The binder covers a stretch of β-sheet on an EVE domain-containing protein from a Dehalococcoidia bacterium, together with a neighboring helix and several loops. This surface mixes nonpolar and charged side chains. The binder is a 63-residue minibinder with three helices.

Target sequence: MTGAGEQARIWLGDEGELGIPDLTASGWERLSTPDYVVLFRKEGASAFAIRVRGADERDDVPDRWKRVHDVPLEAVTTTPRPFEGYEAIEHEAPCEESDVLRTLVVRTERHLIDIGQLAAIESDNRAEFEAFLAGTQLKRAE

Starting binder sequence: SRRRQRALLGLSRRALRAILRFVQGQIRARRGDPAAAEELRELRELRDDVAFALFVKFEFGED

Co-folded model of the target and the binder:
Amino acid sequence: MTGAGEQARIWLGDEGELGIPDLTASGWERLSTPDYVVLFRKEGASAFAIRVRGADERDDVPDRWKRVHDVPLEAVTTTPRPFEGYEAIEHEAPCEESDVLRTLVVRTERHLIDIGQLAAIESDNRAEFEAFLAGTQLKRAE
Amino acid sequence: SRRRQRALLGLSRRALRAILRFVQGQIRARRGDPAAAEELRELRELRDDVAFALFVKFEFGED
């Protein structure tokens, strides 16, 4: 059944949980990962990942992209982009000849949350990222 | 190609980068050649698997 409502979730303690779109209903494969990471892959290079870290950690995305993907720091575009009332910063860069990387880094009171995309440049990657973000929700404990 | 994905996840970042650069060179040499269409498809699939391995192992993972 397409569209069945399994939702990935990451527990955020007293901040509640992070609800994540069920991409398996749209042909994505969810991969087995530790509980603090959610990872989806679609055919080709298309992937989404979420990782939760402690609030004392810094936004290291440009440095990590340089180390892992050889993306030069000057190729990274960085834009403030608040997410559900929290400070957040979006990084974007071309990667190799054919891909794009995006990561929204969200800082809550207790966590630093990386929401990342790998995608082909010629795909609808911006629209896919926006849809993924729109379906991702911080469900606060009350 | 789960077997290939597992094999790639066993490689160092440096090895994955080297494979990626090699495969991209092979793709560039054949771009636009209709006689190479199947070979290009296979090369692009490998490129995508390597890019994914870097993403999952070294960008978002620990190994």
């Amino acid at each position: 059944m397409t569209g069945a409502g399994e939702q990935a979730r990451i527990w955020l303690g007293d901040e509640g949980e992070l609800g994540i779109p069920d991409l398996t209903a749209s042909g994505w494969e969810r991969l087995s990962t530790p509980d603090y990471v959610v990872l989806f892959r679609k055919e080709g290079a298309s992937a989404f990942a979420i990782r939760v870290r402690g609030a004392d950690e810094r936004d290291d995305v440009p440095d990590r992209w340089k180390r892992v993907h050889d993306v030069p720091l000057e190729a990274v575009t960085t834009t403030p982009r608040p997410f559900e009332g929290y400070e957040a910063i979006e990084h974007e860069a071309p990667c190799e000849e054919s891909d794009v990387l995006r990561t929204l880094v969200v800082r809550t009171e207790r966590h630093l949350i990386d929401i990342g995309q790998l995608a082909a440049i010629e795909s609808d990657n911006r629209a896919e990222f926006e849809a993924f973000l729109a379906g991702t929700q911080l469900k606060r404990a009350e | 190609s789960r077997r290939r994905q597992r094999a790639l996840l066993g490689l160092s970042r440096r090895a994955l980068r080297a494979i990626l650069r090699f495969v991209q060179g092979q793709i560039r040499a054949r771009r636009g050649d209709p006689a190479a269409a199947e070979e290009l498809r296979e090369l692009r699939e490998l490129r995508d698997d390597v890019a994914f391995a870097l993403f999952v192992k070294f960008e978002f993972g620990e190994d």

All structures and changes in binding described here are computed, with none measured in the lab. Substitutions are always in the binder, and each mutant is built from and compared with the best design so far.

What does A51S, in helix 3, do to the starting design?

Prediction: The mutant ranks about the same. Binder Ala51 only grazes target Asp99 and Leu118, whereas serine hydrogen-bonds to Asp99. The new bond may simply repay the cost of taking both polar groups out of water. The starting design stays.

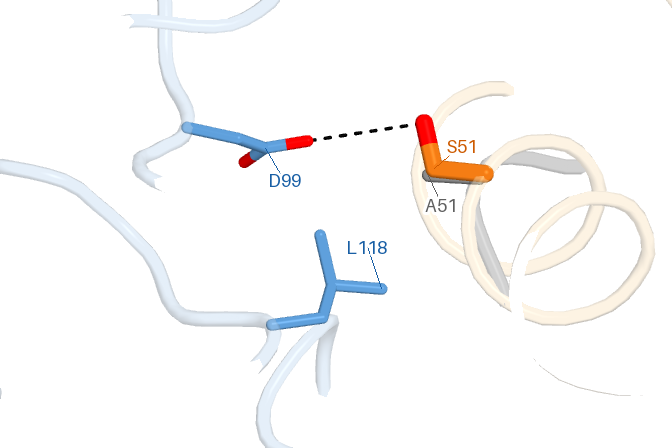
A51S near target Asp99 and Leu118, with the old side chain gray, the new one orange and target residues blue. Dashes in these pictures mark polar contacts in a single prediction; the text goes by what most predictions agree on, which may be fewer bonds.

How does Q5M/S12N, in helix 1 and the following loop, fare?

Prediction: Predicted affinity is higher. Binder position 5 just brushes target Arg41 before and after, position 12 has no lasting contact either way, and binder Arg2 loses its salt bridge to target Glu29. These contacts do not explain the gain. Both substitutions are carried forward.

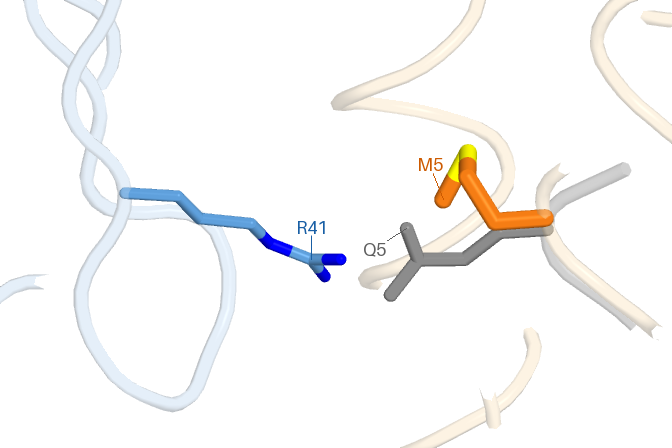
Q5M beside target Arg41.

What follows from R13K/L54N, in helices 2 and 3?

Prediction: This mutant ranks far worse. Binder Lys13 keeps arginine's hydrogen bond to the backbone of target Arg67 but no longer rests against Arg67 and Val68. Binder Leu54 also lies against target Val68, which the polar asparagine hardly reaches. Poorer coverage of that valine may be the cause, though the two substitutions cannot be separated.

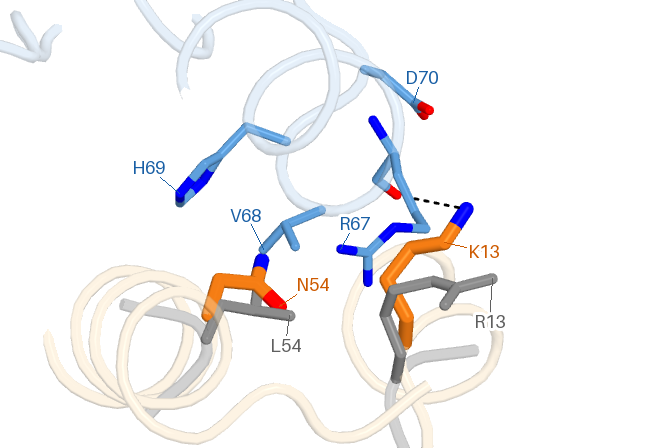
R13K/L54N with target Arg67, Val68, His69 and Asp70.

What is the effect of D48E, in helix 3?

Prediction: Predicted binding is weaker. Binder Asp48 fits against target Gly44 and Ala45. Glutamate adds hydrogen bonds with target Arg41 and Gly44 but gives up the Ala45 contact. The charge is unchanged, so the shorter side chain probably suits this loop better.

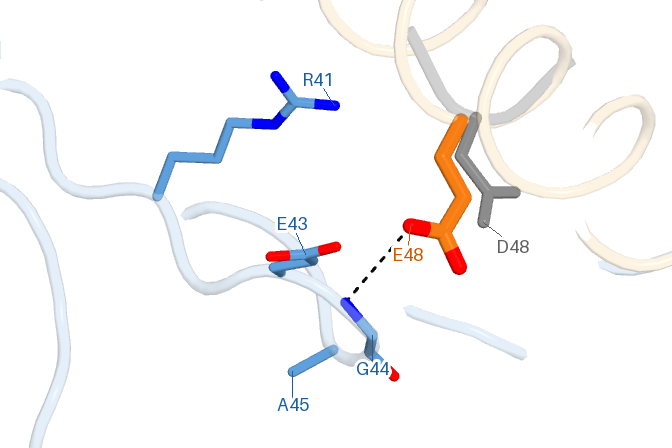
D48E with target Arg41, Glu43, Gly44 and Ala45.

Where does A29E, in helix 2, rank?

Prediction: It is roughly level with the best design so far and is not kept. Neither alanine nor glutamate engages the target here, which is likely why the added charge matters little.

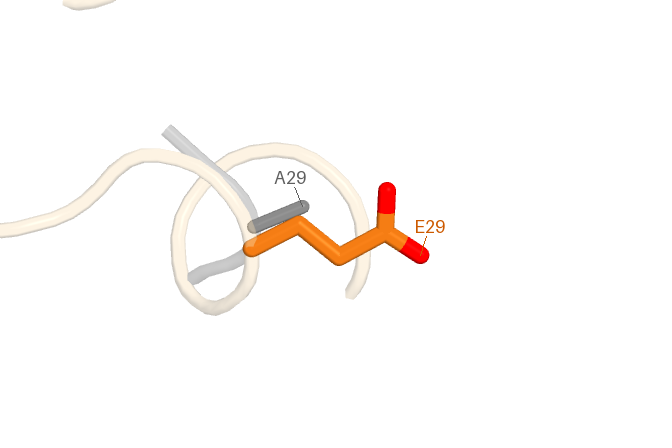
A29E, with no target residue close enough to draw.

How does the design respond to R13G/F52K, in helices 2 and 3?

Prediction: The mutant is expected to be a weaker binder. Glycine loses binder Arg13's contacts with target Arg67 and Val68, and generally destabilizes helices. Binder Phe52 nestles among target Leu31, Leu39, Arg41 and Ala47, while lysine shifts toward Phe40, Gly44 and Ala45 and hydrogen-bonds to the nearby target backbone. Those bonds may be a poor trade for a buried ring, but either substitution could be responsible.

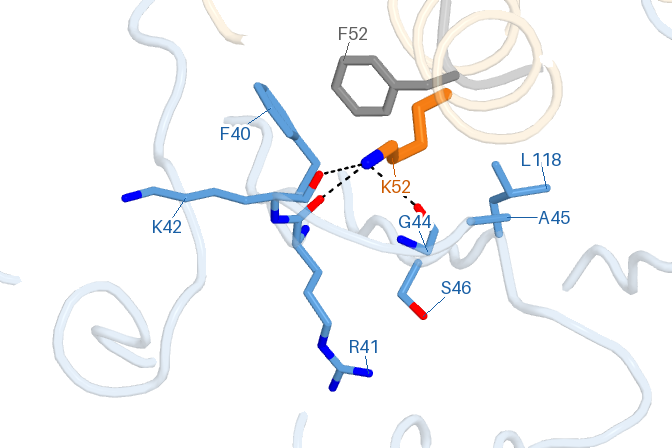
F52K with target residues including Phe40, Arg41, Lys42, Gly44 and Ala45.

What happens with D48N/F55K, both in helix 3?

Prediction: It ranks far worse, and the binder can no longer be placed reliably on the target. Beforehand, binder Asp48 meets target Gly44 and Ala45, and binder Phe55 covers target Ala47, Ala49, Gln117 and Leu118. A charged lysine on that largely nonpolar patch is a plausible cause, although D48N may contribute.

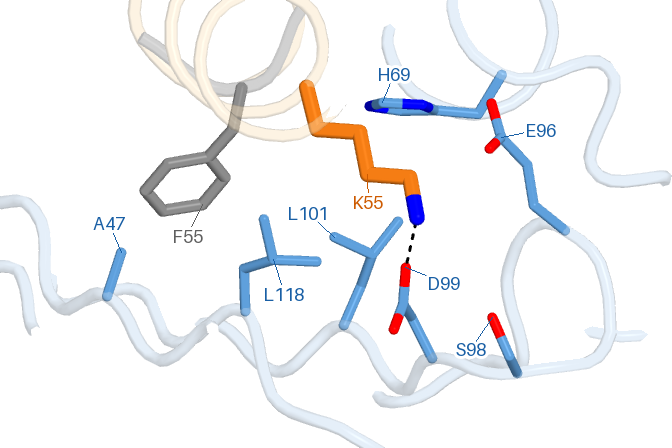
F55K with target residues including Ala47, Asp99, Leu101 and Leu118.

What does E59M, in helix 3, do?

Prediction: Predicted binding is stronger. Binder Glu59 hydrogen-bonds to Trp65 and His69 on the target's helix. Methionine instead lies across Ala49, Asp114 and Gly116 on the target's sheet, and its backbone hydrogen-bonds to target Arg51. Binder Leu54 also gains contact with target His69, and binder Phe55 with target Phe48. A flexible nonpolar chain is probably easier to bury here than a carboxylate. Q5M/S12N/E59M becomes the best design so far.

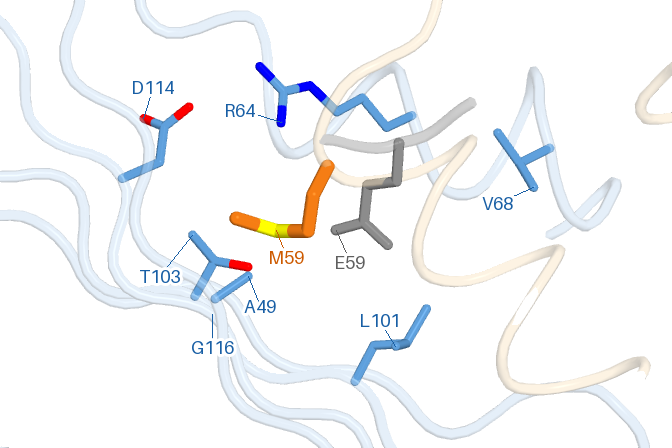
E59M with target residues including Ala49, Val68, Leu101, Asp114 and Gly116.

How does E45Q/A51S, in helix 3, compare with this new design?

Prediction: Predicted affinity is about the same. Binder position 45 has no stable contact in either form. Binder Ser51 again hydrogen-bonds to target Asp99, while binder Arg21 loses a salt bridge to target Glu96, so gains and losses may cancel. Neither substitution is kept.

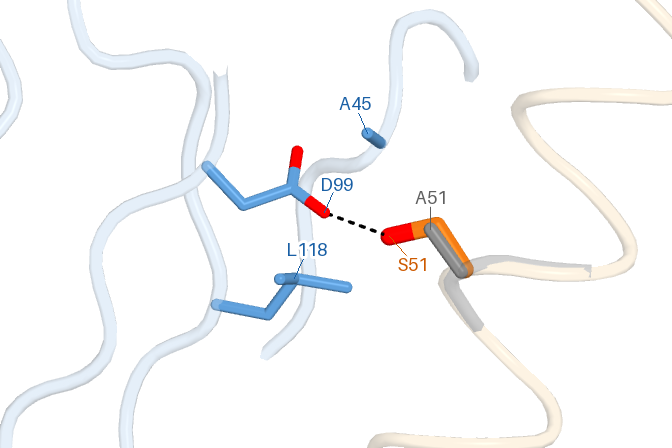
A51S with target Ala45, Asp99 and Leu118.

What comes of E42R, a charge reversal in helix 3?

Prediction: The ranking is essentially unchanged, and binder Glu42 stays. Neither side chain makes a lasting contact with the target, which suggests that the sign of the charge is unimportant here.

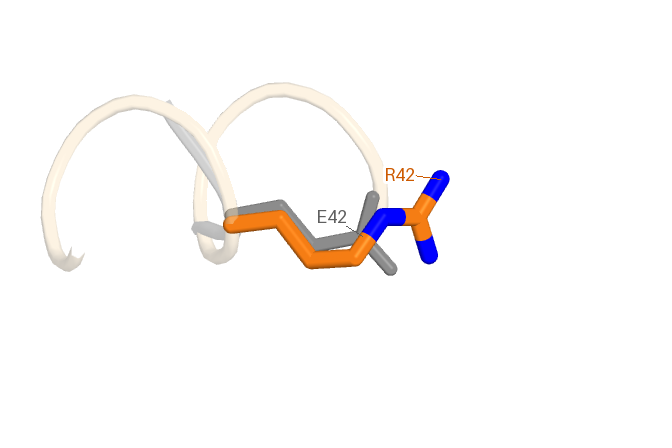
E42R, with no target residue within drawing distance.

How does L11M, in the loop after helix 1, affect the design?

Prediction: Predicted binding is similar, so binder Leu11 remains. One nonpolar side chain replaces another, and neither takes a consistent part in the interface.

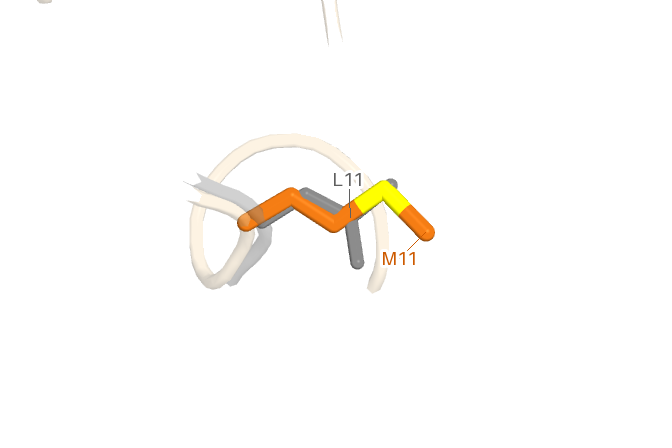
L11M, with no target residue near enough to show.

What is the outcome of M59N, in helix 3?

Prediction: Predicted affinity is much lower. Asparagine gives up methionine's contacts with target Ala49, Asp114 and Gly116, along with the backbone bond to target Arg51. It hydrogen-bonds to target Trp65 and His69 instead, as glutamate does in the starting design. Both polar residues rank below methionine, suggesting that covering the sheet is worth more than these bonds to the helix.

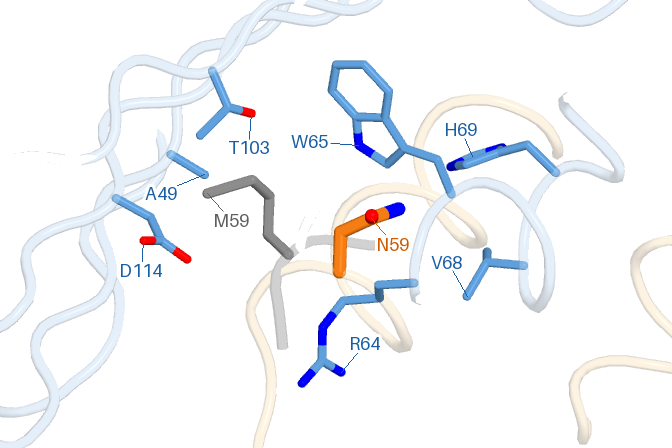
M59N with target residues including Ala49, Trp65, His69 and Asp114.

Where does the helix 3 pair V50T/M59N rank?

Prediction: It ranks far worse. Binder position 50 has no persistent contact as valine or threonine, and binder Asn59 again trades the sheet contacts for a hydrogen bond to target His69. Since M59N alone produces a large drop, it probably accounts for this one too.

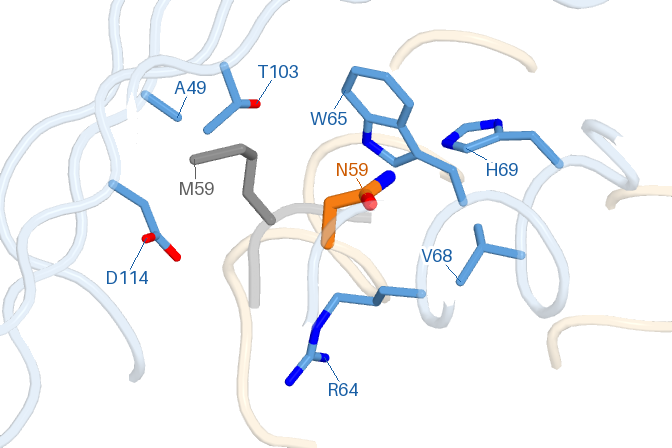
M59N with target residues including Ala49, Arg64, His69 and Thr103.

What does A51S do alone, now that binder Met59 is present?

Prediction: The mutant is expected to bind about equally well. Serine once more turns a glancing contact into a hydrogen bond with target Asp99. That bond appears in every A51S mutant without improving the rank, and binder Ala51 is retained.

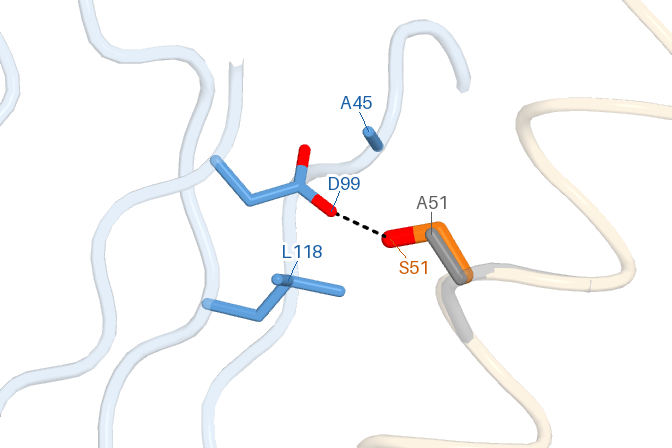
A51S beside target Ala45, Asp99 and Leu118.

How does L11M/V50T, in the first loop and helix 3, fare?

Prediction: It ranks about the same and is not adopted. Neither position holds on to the target before or after. This supports the inference that V50T contributes little to the drop seen with V50T/M59N.

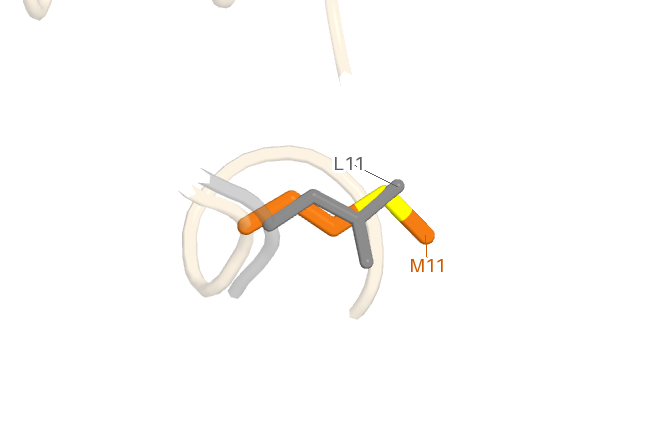
L11M, with no target residue close enough to appear.

What results from E62T, in the binder's C-terminal tail?

Prediction: The mutant ranks far worse, with no dependable placement of the binder on the target. Binder Glu62 only skims target Arg67, so its contacts do not explain so large a fall. Longer-range attraction between their opposite charges is one untested possibility.

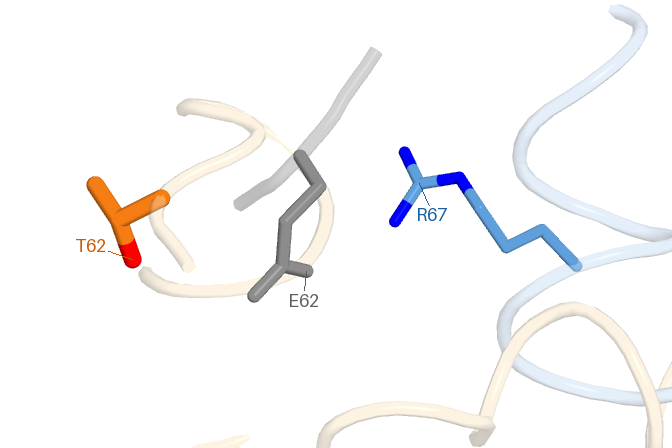
E62T laid onto the earlier design's pose, beside target Arg67.

The best design overall is Q5M/S12N/E59M, which ranks better than the start and has a confidently predicted interface.

Final binder sequence: SRRRMRALLGLNRRALRAILRFVQGQIRARRGDPAAAEELRELRELRDDVAFALFVKFMFGED

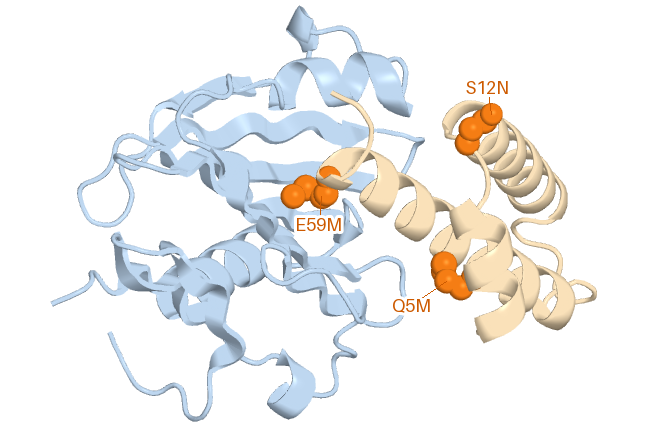
The final complex, with the target pale blue, the binder pale orange and side chains that differ from the start as orange spheres.

The predictions favor a binder whose helix 3 lays large nonpolar side chains on the target's sheet. Binder Phe52 covers target Leu31 and Leu39, binder Phe55 covers target Ala47, Ala49 and Leu118, and binder Met59 reaches target Ala49 and Gly116. Binder Leu54 and Arg13 meet the target's helix around Val68. The evidence is clearest for Met59, because the others are changed only in pairs. Binder Phe58 and Phe60 extend the nonpolar face but are untested.

At the rim, the predictions prefer aspartate to glutamate at binder position 48 and glutamate to threonine at 62, and they favor Met5 with Asn12 for reasons that remain unclear. The modelled complex also pairs binder Arg21, Arg28 and Arg47 with target Glu96, Glu97 and Asp99, and binder Asp49 with target Arg41. The substitutions tried at binder positions 11, 29, 42, 45, 50 and 51 make little difference. Above all, the predictions argue against putting polar or charged side chains on the nonpolar face, even when they form new hydrogen bonds.